# An antibody Fv against a GNAT-family acetyltransferase

The surface covered by this antibody was a patch of β-sheet and its neighbouring loops on a GNAT-family acetyltransferase, mixing exposed hydrophobic side chains with charged ones. All structures and binding effects described here were inferred by computation, not observed.

Target: MTPEGLVVRAARREDAAEVRRLSMSFTPAAQEVPPEVFHSRFAQFLADASWCLPVAQARGRLIGYGLAQDFGPGLRATFTTGRVHDVFVDPDTRLGGTGRALMNFIFDWSRARPQPMILDWQASPSAIGFYEALGFTADRVGDFPEYPGFTLDHRIGHSLRYIAPIPTTARAMEGDH

Starting Fv: VH: QVQLKQSDAELVKPGASVKISCKASGYTYGSPNMHWVKQKPEQGLDWIGYINLIKGIAKYNEKFKDKVTLTADKSSSTASMHLNSLTSEDSAVYFCKRRPVVFEYWGQGTTLTVSS VL: DILMTQSHKFMSTSVGDRVSITCKASQDIKKALAWYQQKPGRSPKVLIYSASIRHTGVPDRFTGSGSGTDFTLTISNVQSEDLTDYFCQQPRSLPLTFGVGTKLELK

Binder residues are marked HC (heavy chain) or LC (light chain) and numbered sequentially along each chain; unmarked residues belong to the target. Each variant was compared with the parent, the best design up to that point.

## 1. HC K55V and LC K30Y

HC Lys55, in CDR-H2, lay against Phe144, and LC Lys30, in CDR-L1, against Thr137. The pair was classified as strongly affinity-reducing in the prediction. No reliable complex emerged, so neither edit could be singled out.

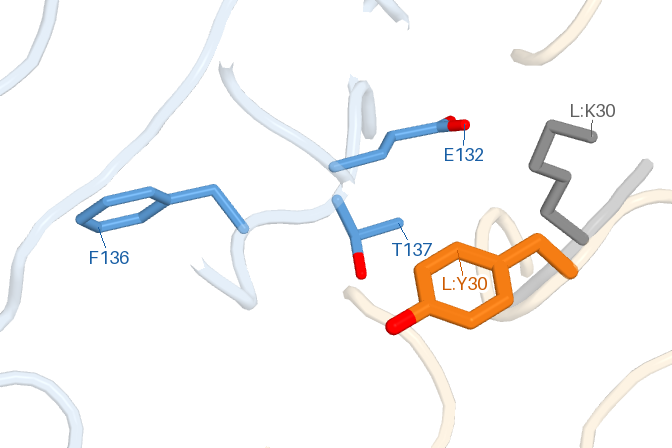
LC K30Y near Glu132, Phe136 and Thr137, with the old side chain gray, the new one orange and target residues blue. Each close-up shows one of several predicted models, with close polar atoms joined by dashes; the discussion ignores those that don't recur across predictions.

## 2. HC G30L

HC Gly30, in CDR-H1, only grazed Arg83 and Asp143. With leucine there, the Fv was predicted to bind more tightly than the parent. HC Leu30 reached Phe71, and its backbone hydrogen-bonded to Arg83. HC Ile57 also met Phe144, although HC Tyr29 and HC Ser31 lost contacts. Covering an exposed aromatic ring plausibly paid for those losses, and this variant became the parent.

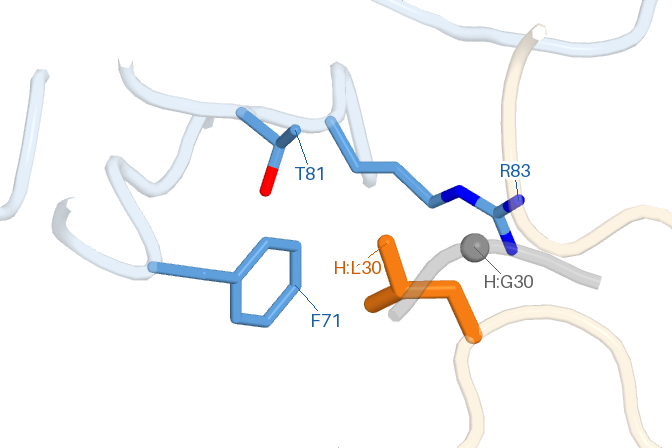
HC G30L with Phe71, Thr81 and Arg83.

## 3. HC P100F and LC P91R

HC Pro100, in CDR-H3, had no consistent contact. LC Pro91, in CDR-L3, rested on Arg140 and shared a backbone hydrogen bond with Val141. For the modelled complex, this was a strongly affinity-enhancing change, and both edits were kept.

The pose shifted. HC Phe100 took over Phe71 as HC Leu30 lost its contacts, while LC Arg91 preserved those of the proline. HC Phe103 reached Thr81, and LC Tyr49 reached Thr151. Better coverage of the sheet may explain the gain, but the credit could not be divided between the edits.

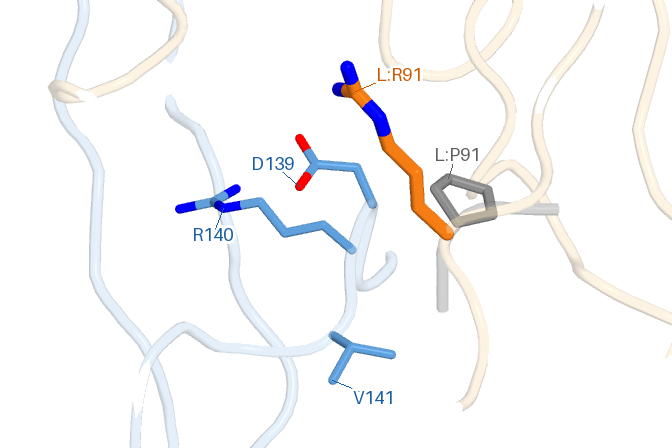
LC P91R with Asp139, Arg140 and Val141.

## 4. LC R91W

LC Arg91 touched Arg140 and hydrogen-bonded to Val141 through the backbone. With tryptophan, predicted binding was greatly weakened relative to the parent. Those local contacts survived and LC Thr56 gained a hydrogen bond to Arg155, but HC Tyr50 lost Glu146 and LC Tyr49 lost Thr151. The bulky ring may have unsettled the wider fit, or the positive charge may have been useful near Asp139.

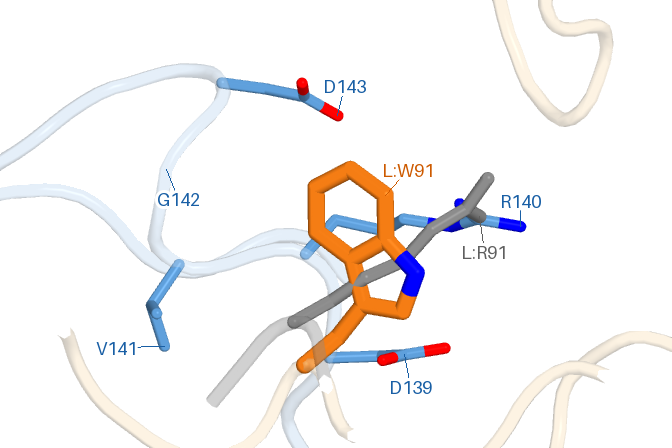
LC R91W with the target loop from Asp139 to Asp143.

## 5. HC R99I and F100M

In CDR-H3, HC Arg99 lay against Arg140 despite their like charges, and HC Phe100 covered Phe71. Computed binding under these edits was severely impaired. HC Ile99 touched Val141, but HC Met100 found no stable partner. Any relief of charge repulsion was apparently outweighed, perhaps by the loss of the aromatic contact.

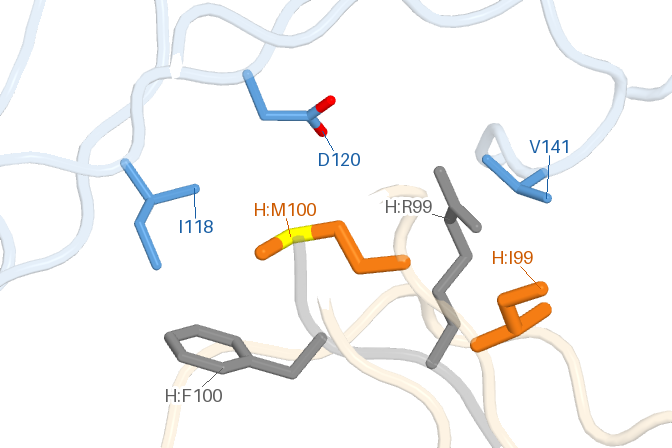
HC R99I and F100M with Ile118, Asp120 and Val141, the old binder laid onto the new pose.

## 6. HC Y50K and LC I53V

HC Tyr50, in CDR-H2, hydrogen-bonded to Glu146, and LC Ile53, in CDR-L2, leaned on Ile156. The prediction classed this pair as sharply affinity-reducing. Yet HC Lys50 formed a salt bridge with Glu146 and touched Pro145, while LC Val53 still reached Ile156. The contacts did not explain the loss.

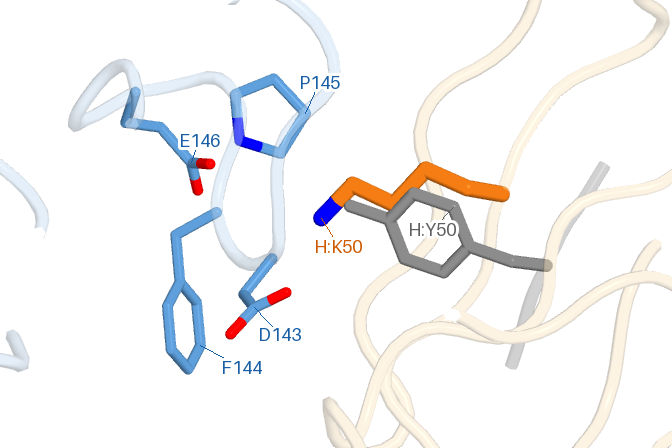
HC Y50K with Asp143, Phe144, Pro145 and Glu146.

## 7. LC A32H

LC Ala32, in CDR-L1, sat against Asp139. The histidine variant was expected to be a far looser binder than the parent. It could not be placed on the target with confidence, suggesting too little room for a ring where a methyl group already made contact.

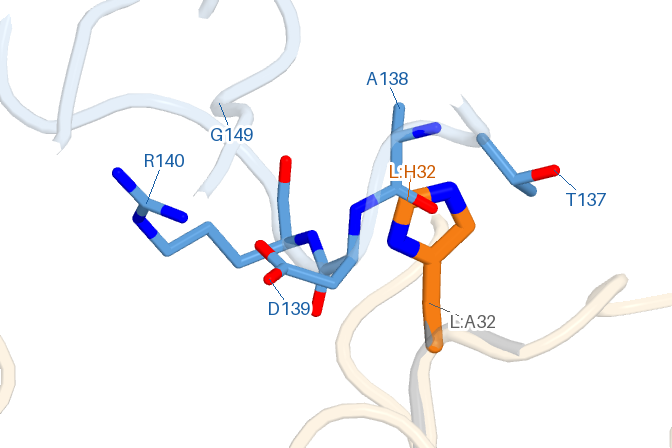
LC A32H with Thr137 to Arg140 and Gly149, the variant laid onto the earlier design's pose.

## 8. HC F100M and LC S93R

HC Phe100 contacted Phe71, while LC Ser93, in CDR-L3, merely brushed Val141. In the model, the combination was a heavily affinity-reducing change. Its binding mode was uncertain. Losing the ring, adding another positive charge near Arg140, or both could have been responsible.

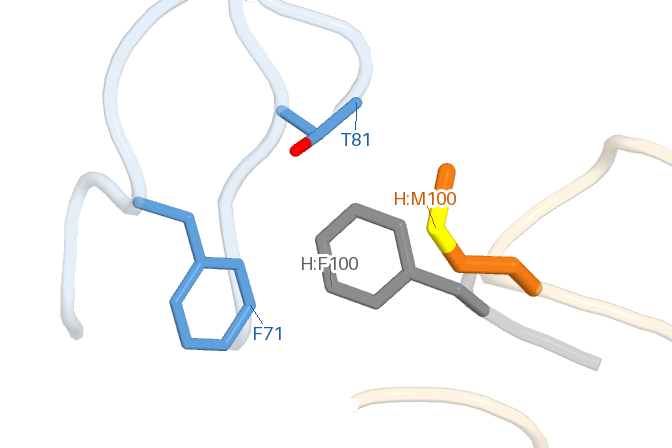
HC F100M with Phe71 and Thr81.

## 9. LC Y49L and S93Y

The framework residue LC Tyr49 rested on Thr151 and hydrogen-bonded to Asp153; LC Ser93 hardly reached Val141. The computed verdict was much weaker binding than the parent's. No dependable pose was found. Leucine cannot supply tyrosine's hydrogen bond, although the added bulk at LC position 93 may also have mattered.

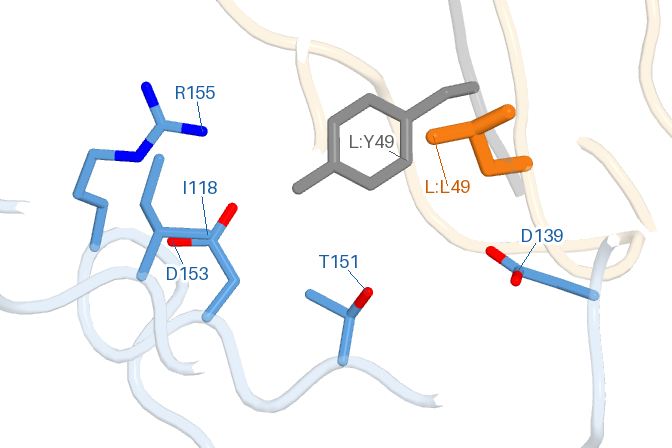
LC Y49L with Ile118, Asp139, Thr151, Asp153 and Arg155.

## 10. LC S50E and H55N

In CDR-L2, LC Ser50 hydrogen-bonded to Asp139, and LC His55 skimmed Arg155. Binding with these edits was predicted to be badly impaired. LC Glu50 touched Thr137 instead, while LC Asn55 remained peripheral. HC Phe103 lost Thr81, and LC Tyr49 lost Thr151. Replacing an aspartate's hydrogen-bond partner with another carboxylate was the likelier problem.

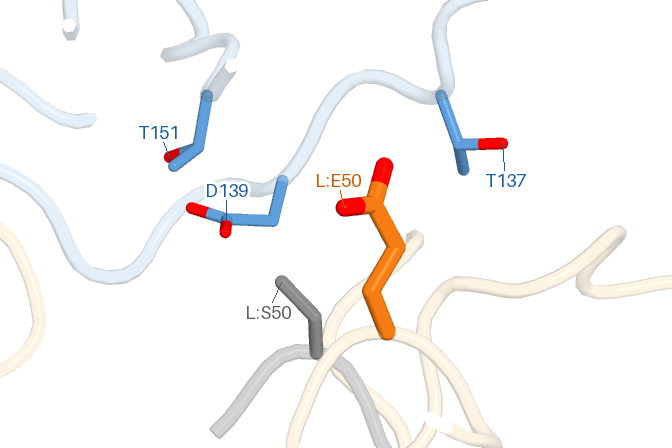
LC S50E with Thr137, Asp139 and Thr151.

## 11. HC F100I and LC A32R

HC Phe100 lay on Phe71, and LC Ala32 on Asp139. This pair fell into the strongly affinity-reducing class of predictions. No credible complex formed in the model. Arginine might have complemented Asp139, but, like histidine, it may have been too large; the simultaneous loss of the phenyl ring left the cause open.

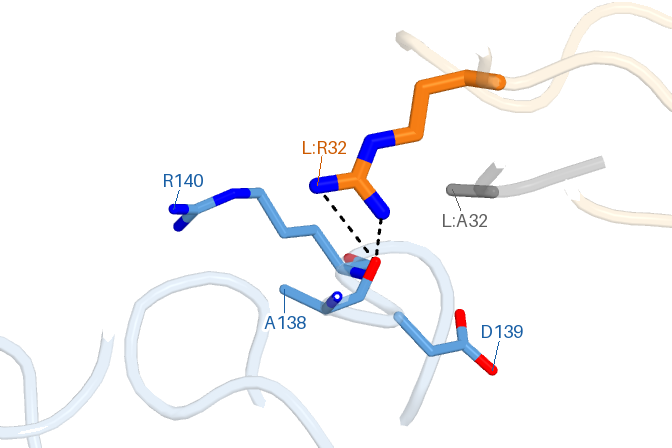
LC A32R with Ala138, Asp139 and Arg140.

## 12. LC I53G

LC Ile53 made a hydrophobic contact with Ile156. The resulting Fv was computed to bind far more loosely than the parent. LC Gly53 scarcely reached Ile156, and new contacts from HC Pro32 to Asp143 and LC Arg92 to Arg140 did not compensate. The lost packing probably mattered, as might glycine's extra flexibility.

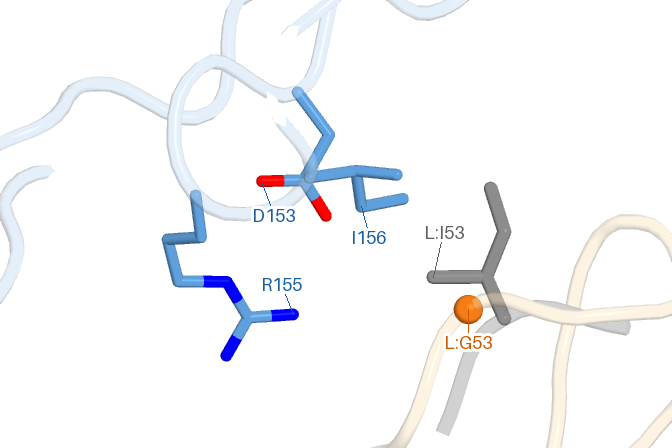
LC I53G with Asp153, Arg155 and Ile156.

## 13. HC F103L and LC R91H

HC Phe103, in CDR-H3, covered Phe79 and Thr81, while LC Arg91 engaged Arg140 and Val141. For the complex, this was predicted to be a large affinity-reducing change. The pose could not be trusted. Reduced hydrophobic coverage and another ring at LC position 91 were both plausible causes.

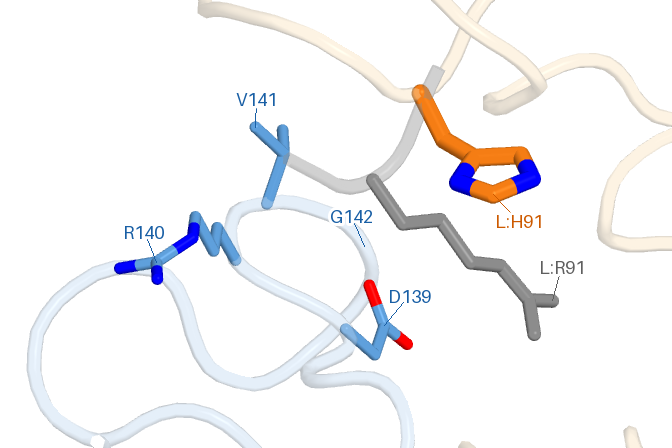
LC R91H with Asp139, Arg140, Val141 and Gly142.

## 14. HC Y50F and LC L94Y

HC Tyr50 hydrogen-bonded to Glu146, and LC Leu94, in CDR-L3, touched Val141 and Glu146. Predicted binding came out improved relative to the parent, and both edits were carried forward.

HC Phe50 and LC Tyr94 both met Pro145, and the tyrosine also lay along Arg140 and hydrogen-bonded to its backbone. HC Arg99 and LC Arg92 gained hydrogen bonds to the backbones of Val141 and Ala138, respectively, while HC Ser31 lost its packing against Asp143. Aromatic rings pack well against proline, and the pair seemed to seat the loop better, though neither edit was tested alone.

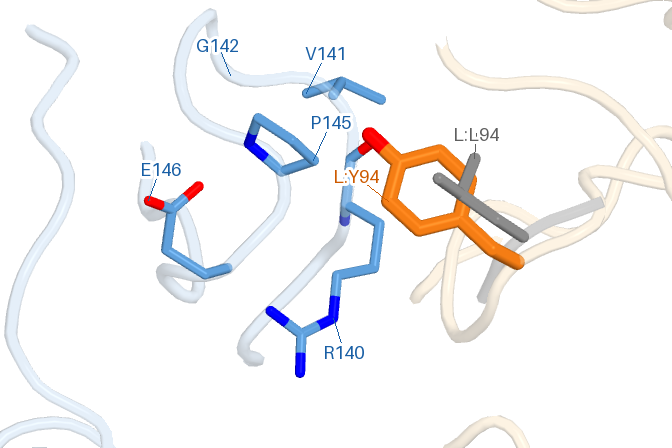
LC L94Y with Arg140, Val141, Gly142, Pro145 and Glu146.

## 15. HC Y27V and N33E

In CDR-H1, HC Tyr27 had no persistent target contact, whereas HC Asn33 hydrogen-bonded to the Asp143 backbone. Modelled binding under these edits was greatly impaired. HC Val27 stayed clear of the target, HC Glu33 put a negative charge beside Asp143, and LC Arg92 lost its bond to Ala138. Repulsion was the simplest explanation, although the valine could have altered the loop's shape.

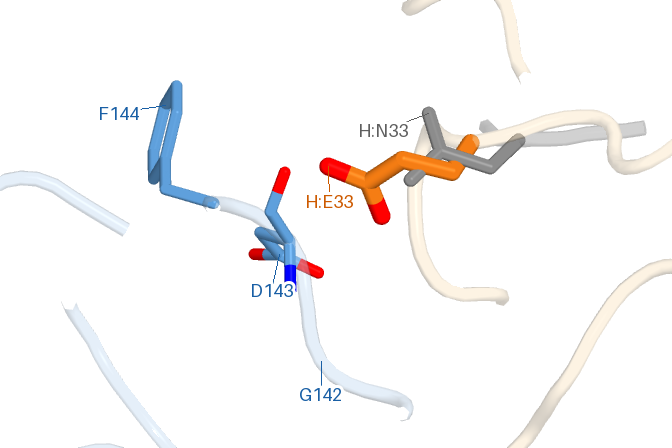
HC N33E with Gly142, Asp143 and Phe144.

## 16. HC F100M and LC R91Q

HC Phe100 contacted Phe71; LC Arg91 now shared its backbone hydrogen bond with Arg140 and rested on Val141. The variant was classified as strongly affinity-reducing by computation. LC Gln91 kept both contacts, but HC Met100 only grazed Thr81. HC Arg99 lost its bond to Val141, and LC Tyr49 lost Thr151. Methionine again seemed a poor substitute for the ring, though removing the LC charge may have contributed.

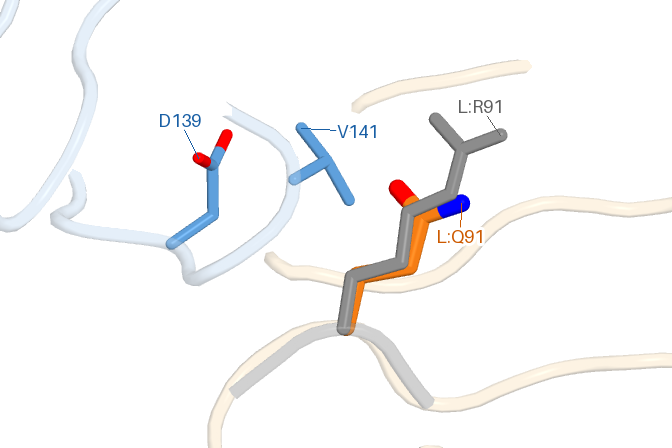
LC R91Q with Asp139 and Val141.

## The resulting design

The best design was variant 14, carrying HC G30L, Y50F and P100F with LC P91R and L94Y. It was predicted to bind far better than the starting Fv, with a confidently modelled interface.

Final Fv: VH: QVQLKQSDAELVKPGASVKISCKASGYTYLSPNMHWVKQKPEQGLDWIGFINLIKGIAKYNEKFKDKVTLTADKSSSTASMHLNSLTSEDSAVYFCKRRFVVFEYWGQGTTLTVSS VL: DILMTQSHKFMSTSVGDRVSITCKASQDIKKALAWYQQKPGRSPKVLIYSASIRHTGVPDRFTGSGSGTDFTLTISNVQSEDLTDYFCQQRRSYPLTFGVGTKLELK

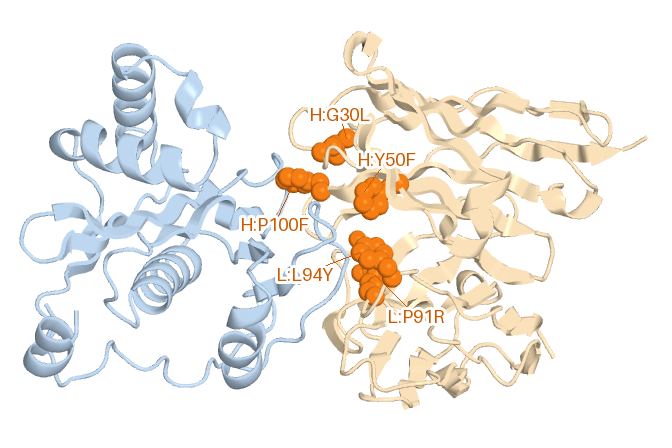
The whole final complex, with the target pale blue, the binder pale orange and side chains that differ from the start as orange spheres.

## What the target wants

The predictions favored hydrophobic coverage of the sheet and its edge: HC Phe100 on Phe71, HC Val101 and Val102 on Ile118, and HC Phe103 across Phe79 and Thr81. Every variant replacing HC Phe100 fared much worse, although each carried a second edit. Nearby, the models favored a hydrophobic side chain at LC position 53 for Ile156, and LC Tyr49 to contact Thr151 and hydrogen-bond to Asp153.

Along the loop from Ala138 to Pro145, they favored backbone hydrogen bonds from HC Asn33, HC Arg99, LC Arg91, LC Arg92 and LC Tyr94, with aromatic rings at HC position 50 and LC position 94 against Pro145. A polar partner for Glu146 appeared dispensable.

The clearest things to avoid, each predicted from a single edit, were histidine in place of the small LC Ala32, tryptophan at LC position 91 and glycine at LC position 53. Paired edits also argued against acidic side chains facing Asp139 or Asp143.